# Designing a nanobody against a Rubrobacteraceae ester cyclase

The target, an ester cyclase from Rubrobacteraceae: MAEDNKAVVRRWIEAYNDRDMRAEAEARAPGYLAHVPAAPGPLDSEAWSRFVATFGEAFPDLRLTVEEILSEGDMVAARVAFRGTHRGEFQGVPPTGEEVAFSCIEVNRVVGGKVEEHWVGLTGMQSTS

The starting nanobody, numbered sequentially along its chain: QVQLVESGGGLVQAGGSLRLSCVVSGSISFAYFMGWYRQAPGKQRELVAAITQKGSTNYVDSVKGRFTISKDNAKKTVYLQMNSLKPEDTADYFCNLKLFFAPGGGVWGQGTQVTVSS

Computed backbone of the complex, before any changes:
Amino acid sequence: MAEDNKAVVRRWIEAYNDRDMRAEAEARAPGYLAHVPAAPGPLDSEAWSRFVATFGEAFPDLRLTVEEILSEGDMVAARVAFRGTHRGEFQGVPPTGEEVAFSCIEVNRVVGGKVEEHWVGLTGMQSTS
Amino acid sequence: QVQLVESGGGLVQAGGSLRLSCVVSGSISFAYFMGWYRQAPGKQRELVAAITQKGSTNYVDSVKGRFTISKDNAKKTVYLQMNSLKPEDTADYFCNLKLFFAPGGGVWGQGTQVTVSS
């Protein structure tokens, strides 16, 4: 069970890295919710897709690397590194041409082979959700 | 959560200098853009100076050659050195960090008042 749920999250991240957005969306449960920092409330699956699309427009080469991954029951926790180049407008900031790199902690509830709920926390920061 | 505390504002004569500091309670390594904004009475908030994660800087034309933005990652601090101050620089000055996973425009401080007398 623990190995299976970690594999679900790894495949979800790999789908994004491959820009296989059909597979990325299919990894999410119908009632999927994402809790991201500084959002007014959780993002449903459609809102998550729109948010993720902004990364692809701004950072076309963005890649995610799972650095640590743990699971217990339905919960999977991962430390994920992000690396890309700022080549498009993002949050009102014109492209800088510079490499960006950061890490976050992600926690996912996985039920029936699908990601049902997702929490994001920035490394070195406290999450508000 | 990330908190920003600005300091260094005050009353200064025209031609004088001030150095603003923005101390960050978290890491600034995940901020892809750090900026100083200002808001004069009756005006909208405007970007004054920005520095990227890699250290590249940009300035609004009205402050070029007079203001310098810098950062110290070890001290978790963003600075704005303001020289040759003019009365039109009078404003509340705000620090802003733009974060990769903060779609609402990042994190703001409470501001510090700068008043430049003629």

All structures and effects on binding described here are computed predictions, not laboratory measurements.

## The CDR loops around target residues 122 to 125

Q: Binder Gln53, in CDR2, hydrogen-bonds to the backbone of target Ala101. Is phenylalanine in place of Gln53 good or bad for binding?

A: Good, by prediction, and this becomes the best design so far. Phe53 gives up the hydrogen bond and rests on target Met125, which binder Tyr32 and Phe100 now also touch. Enclosing that nonpolar side chain in aromatic rings probably outweighs the lost bond.

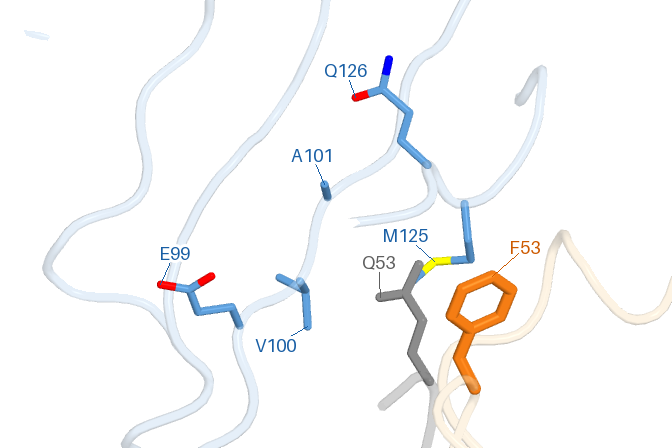
Phenylalanine (orange) in place of Gln53 (gray), with target residues including Ala101, Met125 and Gln126 in blue. Only one of the repeated predictions is pictured each time, with dashes for its possible hydrogen bonds; only those that persist from model to model count as bonds in the text.

Q: Binder Phe30, in CDR1, lies against target Leu122, Thr123 and Gly124. In CDR3, the Ala102 backbone hydrogen-bonds to target Gln91, and Pro103 contacts target Val36, Ala39 and Phe51. Do glycine in place of Phe30, leucine in place of Ala102 and threonine in place of Pro103 make a weaker binder?

A: Yes, predicted binding is far weaker, and none is kept. No reliable bound arrangement emerges. Losing nonpolar contacts in both loops is a plausible cause, but the blame cannot be divided among the substitutions.

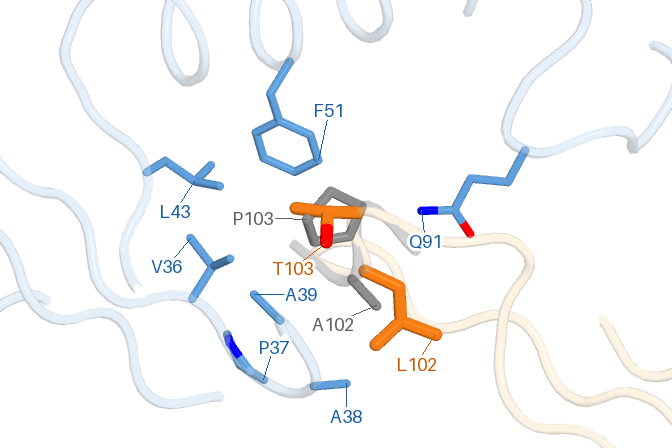
Threonine in place of Pro103 and leucine in place of Ala102, with target Val36, Ala39, Phe51 and Gln91.

Q: Can tyrosine in place of binder Phe30, the ring covering target residues 122 to 124, be regarded as beneficial?

A: No, it is predicted to be inconsequential, so Phe30 stays. Tyrosine covers the same stretch, suggesting that the ring does the work and the hydroxyl adds little.

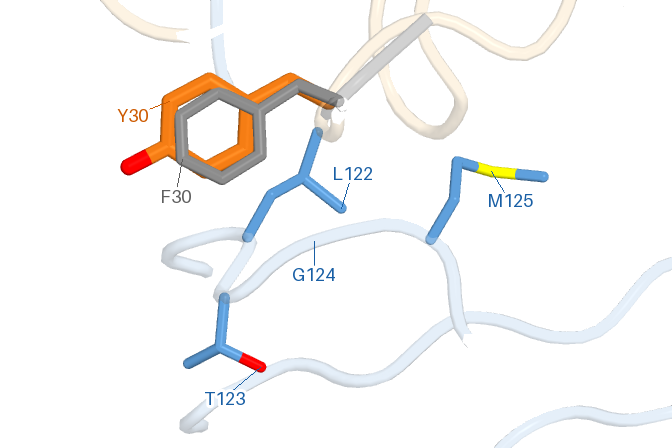
Tyrosine in place of Phe30, beside target Leu122, Thr123 and Gly124.

## Target Phe90, Gln91 and their surroundings

Q: Binder Tyr32, in CDR1, touches target Phe90 and Met125 and hydrogen-bonds to target Gln91 and the Phe90 backbone. Gly104, in CDR3, has no lasting contact. With tryptophan in place of Tyr32 and aspartate in place of Gly104, does the binder hold on as well as before?

A: Yes, and it is predicted to hold even better, so both are carried forward. Trp32 loses the bond to the Phe90 backbone but keeps the other contacts and adds packing against target His86, Gln91 and Val93. Asp104 only grazes target Pro40. The larger ring may fill this patch better, although neither substitution is tested alone.

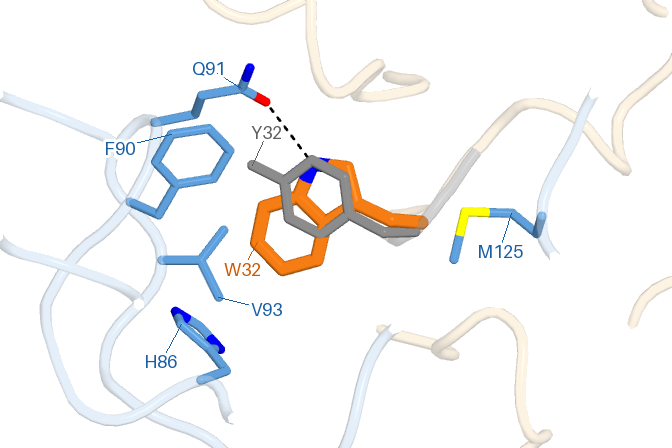
Tryptophan in place of Tyr32, with target His86, Phe90, Gln91, Val93 and Met125.

Q: Binder Phe100, in CDR3, sits among target Phe55, Phe59, Phe90, Val100, Phe102 and Met125, while the backbone of binder Ala102 bonds to target Gln91. Good or bad for binding: proline in place of Phe100, with glycine in place of Ala102?

A: Bad, by a large predicted margin, and the pair is dropped. Pro100 reaches only target Phe102 and Leu122, and binder Gly102 merely brushes the surface. Binder Ser29 and Trp32 lose contact with target Met125, and binder Lys54 loses its bond to target Thr128. The nonpolar cluster is probably left underfilled, with effects reaching the other loops.

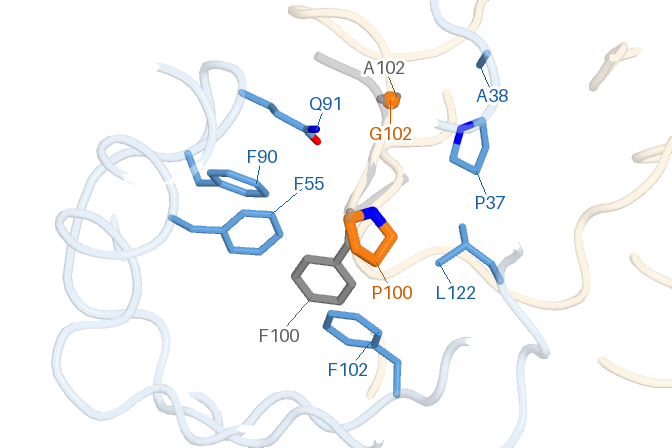
Proline in place of Phe100 and glycine in place of Ala102, with target Phe55, Gln91, Phe102 and Leu122.

Q: In CDR3, Lys98 lies along target Gln91 and Val93 and hydrogen-bonds to the Gln91 backbone. Binder Pro103 meets target Val36, Ala39 and Phe51, and binder Asp104 grazes target Pro40. Do serine in place of Lys98, leucine in place of Pro103 and threonine in place of Asp104 weaken binding?

A: Yes, modelled binding is weaker, and the best design so far stands. Ser98 hardly reaches the target, Leu103 settles on target Leu43 and Phe51, and Thr104 finds no stable partner. Binder Trp32 and Phe33 gain some contacts, but Trp32 lets go of target Gln91 and Val93. The lost hydrogen bonds to Gln91 may explain the decline, though no single substitution can be blamed.

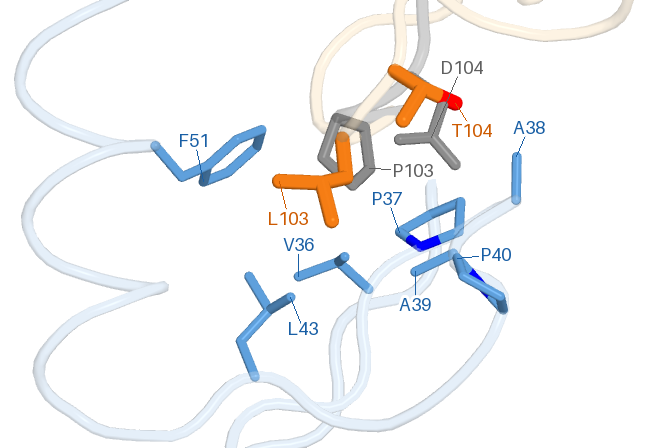
Leucine in place of Pro103 and threonine in place of Asp104, with target Val36, Pro40, Leu43 and Phe51.

## CDR2 and target Glu98

Q: Binder Ser56 hydrogen-bonds to target Glu98. Can threonine in place of Ser56 be considered beneficial for engaging the target?

A: No, the prediction is about the same, and Ser56 remains. Threonine also bonds to Glu98, and its extra methyl group apparently contributes little.

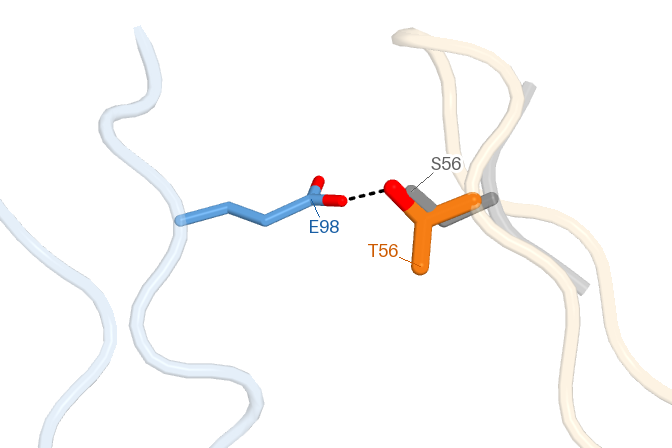
Threonine in place of Ser56, beside target Glu98.

## CDR3 and the target's nonpolar cluster

Q: Binder Phe100 contacts the target cluster that includes Phe55, Phe59, Phe90 and Val100. With proline in place of Phe100 as the only substitution, does the binder hold on as well as before?

A: No, it is predicted to hold far less well, so Phe100 stays. Proline touches target Phe55, Phe102, Leu122 and Met125. Binder Trp32 leaves target His86 for target Phe55, Phe59 and Val100, while binder Ser29 and Phe30 lose target Met125 and Thr123, respectively. In this version of the binder, CDR1 seems to shift toward the vacated space at the expense of its own contacts.

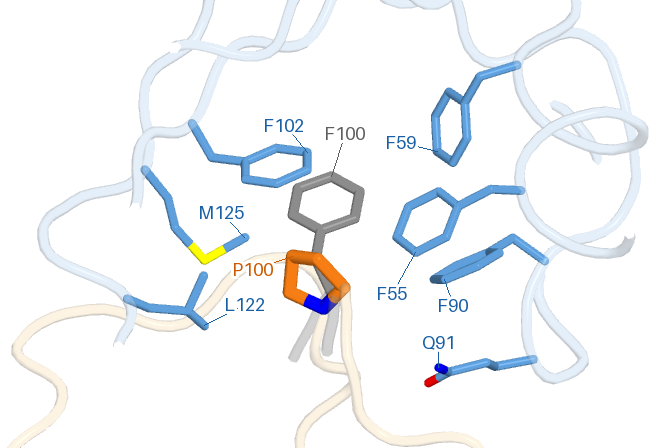
Proline in place of Phe100, with target Phe55, Phe59, Phe90, Phe102 and Met125.

Q: Binder Ser29, in CDR1, shares a backbone hydrogen bond with target Met125. Binder Phe101 contacts target Val36, Pro37, Phe51, Phe55, Phe82, Phe102, Cys104 and Val120, and binder Ala102 bonds to target Gln91. Good or bad for binding: asparagine in place of Ser29, leucine in place of Phe101 and glycine in place of Ala102?

A: Good, according to the prediction, and all three are carried forward. Asn29 keeps the backbone bond. Leu101 fits against target Pro37, Phe51, Phe55, Val120 and Leu122, and its backbone gains a hydrogen bond to that of target Ala38. Binder Gly102 makes only light contact, and binder Pro103 leaves target Ala39 and Phe51. A smaller side chain beside a flexible glycine may let the loop form the new bond, but the individual contributions are unknown.

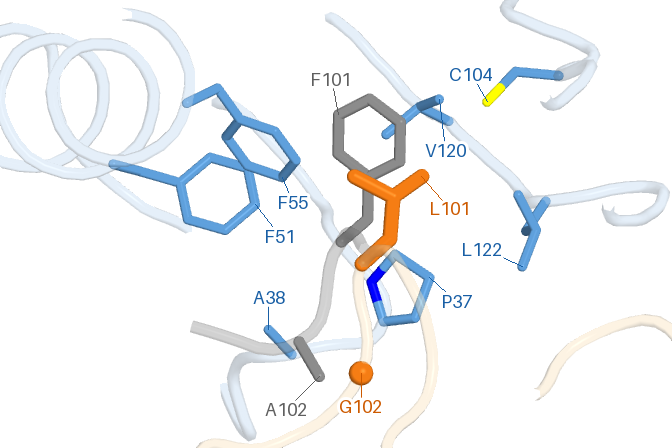
Leucine in place of Phe101 and glycine in place of Ala102, with target Pro37, Ala38, Phe51, Phe55 and Leu122.

Q: Binder Phe100 now touches target Leu122 as well as its earlier nonpolar partners. Does asparagine in place of Phe100 make a weaker binder?

A: Yes, a far weaker one by prediction, and it is set aside. The binder cannot be placed on the target with confidence. Burying an amide among nonpolar side chains probably costs its hydrogen bonds to water without replacing them.

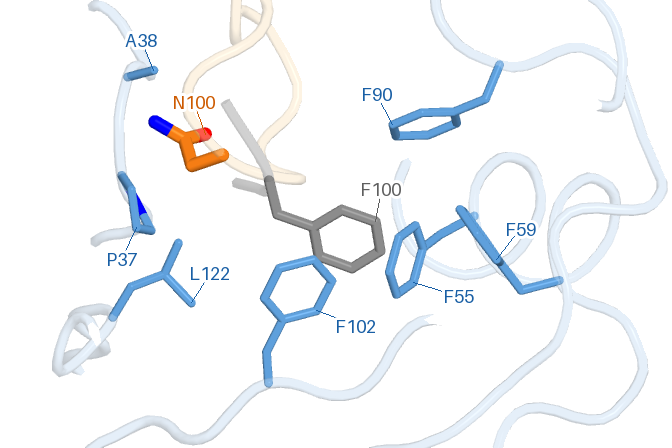
Asparagine in place of Phe100, with target Phe55, Phe59, Phe90, Phe102 and Leu122.

Q: Can methionine in place of binder Phe100, in that same phenylalanine-rich cluster, be regarded as beneficial?

A: Yes, it is predicted to be beneficial and gives the new best design so far. Met100 contacts target Phe90, Phe102, Leu122 and Met125, and the backbone of binder Gly102 now bonds to target Gln91. Although it no longer reaches target Phe55, Phe59 or Val100, a flexible nonpolar chain may let the loop sit more comfortably.

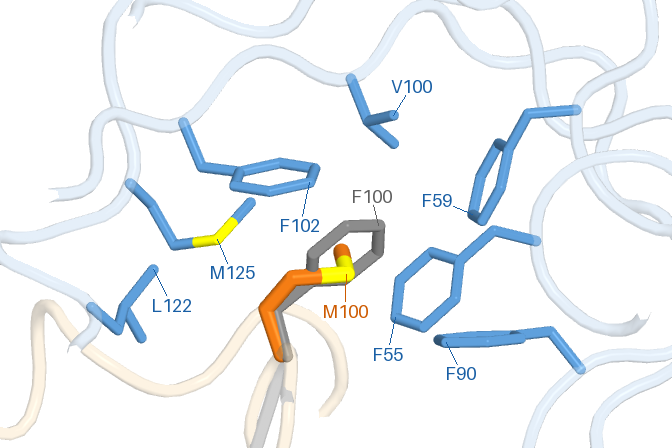
Methionine in place of Phe100, with target Phe55, Phe90, Phe102, Leu122 and Met125.

Q: Binder Leu99 hydrogen-bonds to target Gln91 through its backbone. With glutamate in place of Leu99, does the binder still hold on as well?

A: Yes, about as well in the prediction, and Leu99 is retained. Glutamate keeps the bond, with some reshuffling of neighbouring contacts. A bond made by the backbone probably depends little on the side chain.

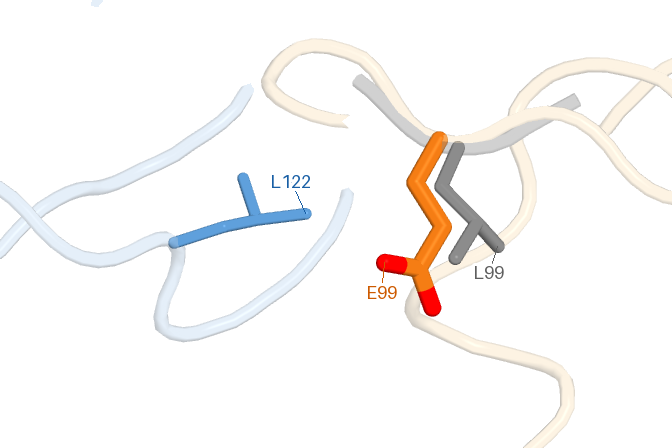
Glutamate in place of Leu99, with target Leu122.

Q: Binder Met100 lies among target Phe90, Phe102, Leu122 and Met125. Is arginine in place of Met100 good or bad for binding?

A: Bad, with a large predicted loss, so methionine stays. No dependable complex is obtained. Arginine is also long and flexible, so the likely problem is its charge in these nonpolar surroundings.

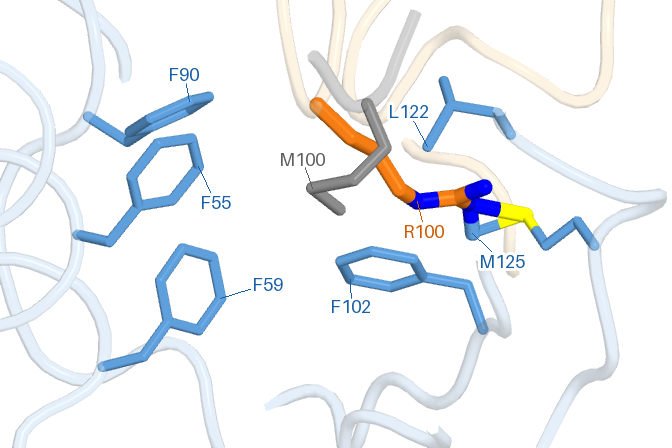
Arginine in place of Met100, with target Phe90, Phe102, Leu122 and Met125.

## CDR1 and CDR3 together

Q: Binder Phe33, in CDR1, rests on target Val93. In CDR3, Met100 occupies the nonpolar cluster and Gly105 skims target Gln91. Do tyrosine in place of Phe33, proline in place of Met100 and alanine in place of Gly105 weaken binding?

A: No, predicted binding is roughly unchanged, and the design is not adopted. Tyr33 keeps target Val93, Pro100 keeps target Phe102, Leu122 and Met125, and Ala105 has no lasting contact. Binder Trp32, Leu99 and Leu101 gain target Val100, Leu122 and Phe102, respectively. These neighbours may compensate for proline better than they did before the changes at binder positions 29, 101 and 102, although the accompanying substitutions could also matter.

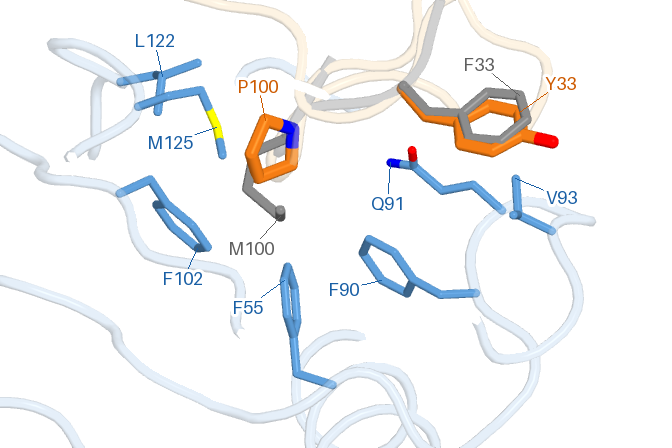
Proline in place of Met100 and tyrosine in place of Phe33, with target Val93, Phe102, Leu122 and Met125.

Q: Binder Gly26, in CDR1, has no stable target partner, whereas Phe33 meets target Val93 and Met100 the cluster. Can phenylalanine in place of Gly26, tyrosine in place of Phe33 and proline in place of Met100 be regarded as beneficial?

A: No, the combination is predicted to be inconsequential and is not kept. Phe26 finds no partner either, and Tyr33 and Pro100 make the same contacts as in the previous design. Binder Trp32, Leu99 and Leu101 again add contacts, suggesting that tolerance of proline depends on its surroundings.

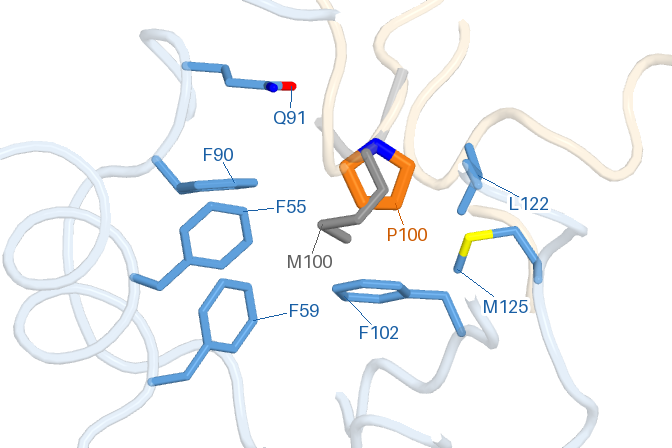
Proline in place of Met100, with target Phe90, Phe102, Leu122 and Met125.

## The whole interface

The best design overall carries Asn29, Trp32, Phe53, Met100, Leu101, Gly102 and Asp104. It is predicted to bind far better than the starting nanobody, with a confidently modelled interface.

Its sequence: QVQLVESGGGLVQAGGSLRLSCVVSGSINFAWFMGWYRQAPGKQRELVAAITFKGSTNYVDSVKGRFTISKDNAKKTVYLQMNSLKPEDTADYFCNLKLMLGPDGGVWGQGTQVTVSS

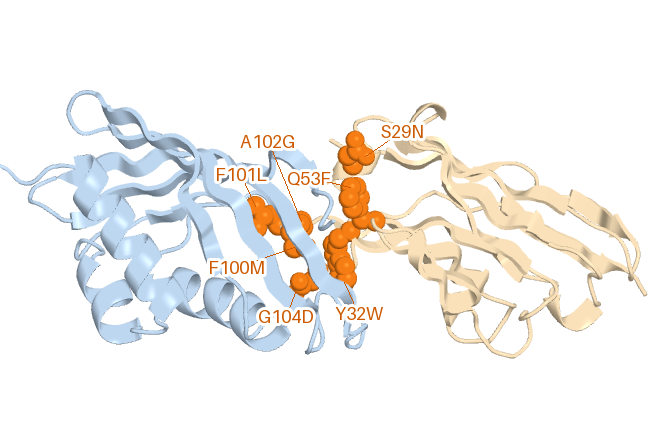
The final complex, with the target in pale blue, the binder in pale orange and side chains that differ from the start as orange spheres.

The predictions favor nonpolar side chains at binder positions 100 and 101, facing target Phe55, Phe90, Phe102 and Leu122. Bigger is not always better: methionine outperforms phenylalanine at 100, and leucine at 101 belongs to an improved combination. Around this core they favor aromatic rings, with phenylalanine or tyrosine at binder position 30, tryptophan at 32 (introduced together with Asp104) and phenylalanine at 53, the latter two against target Met125.

The favored designs also keep a hydroxyl at binder position 56 for target Glu98, binder Lys98 alongside target Gln91 and Val93, and backbone hydrogen bonds to target Ala38, Gln91 and Met125. The predictions argue against polar or charged residues at binder position 100, and against replacing binder Pro103 while shrinking Phe30 or Lys98, at least in the combinations tried. Proline at binder position 100 is predicted to be neutral at best and, with other neighbours, very costly.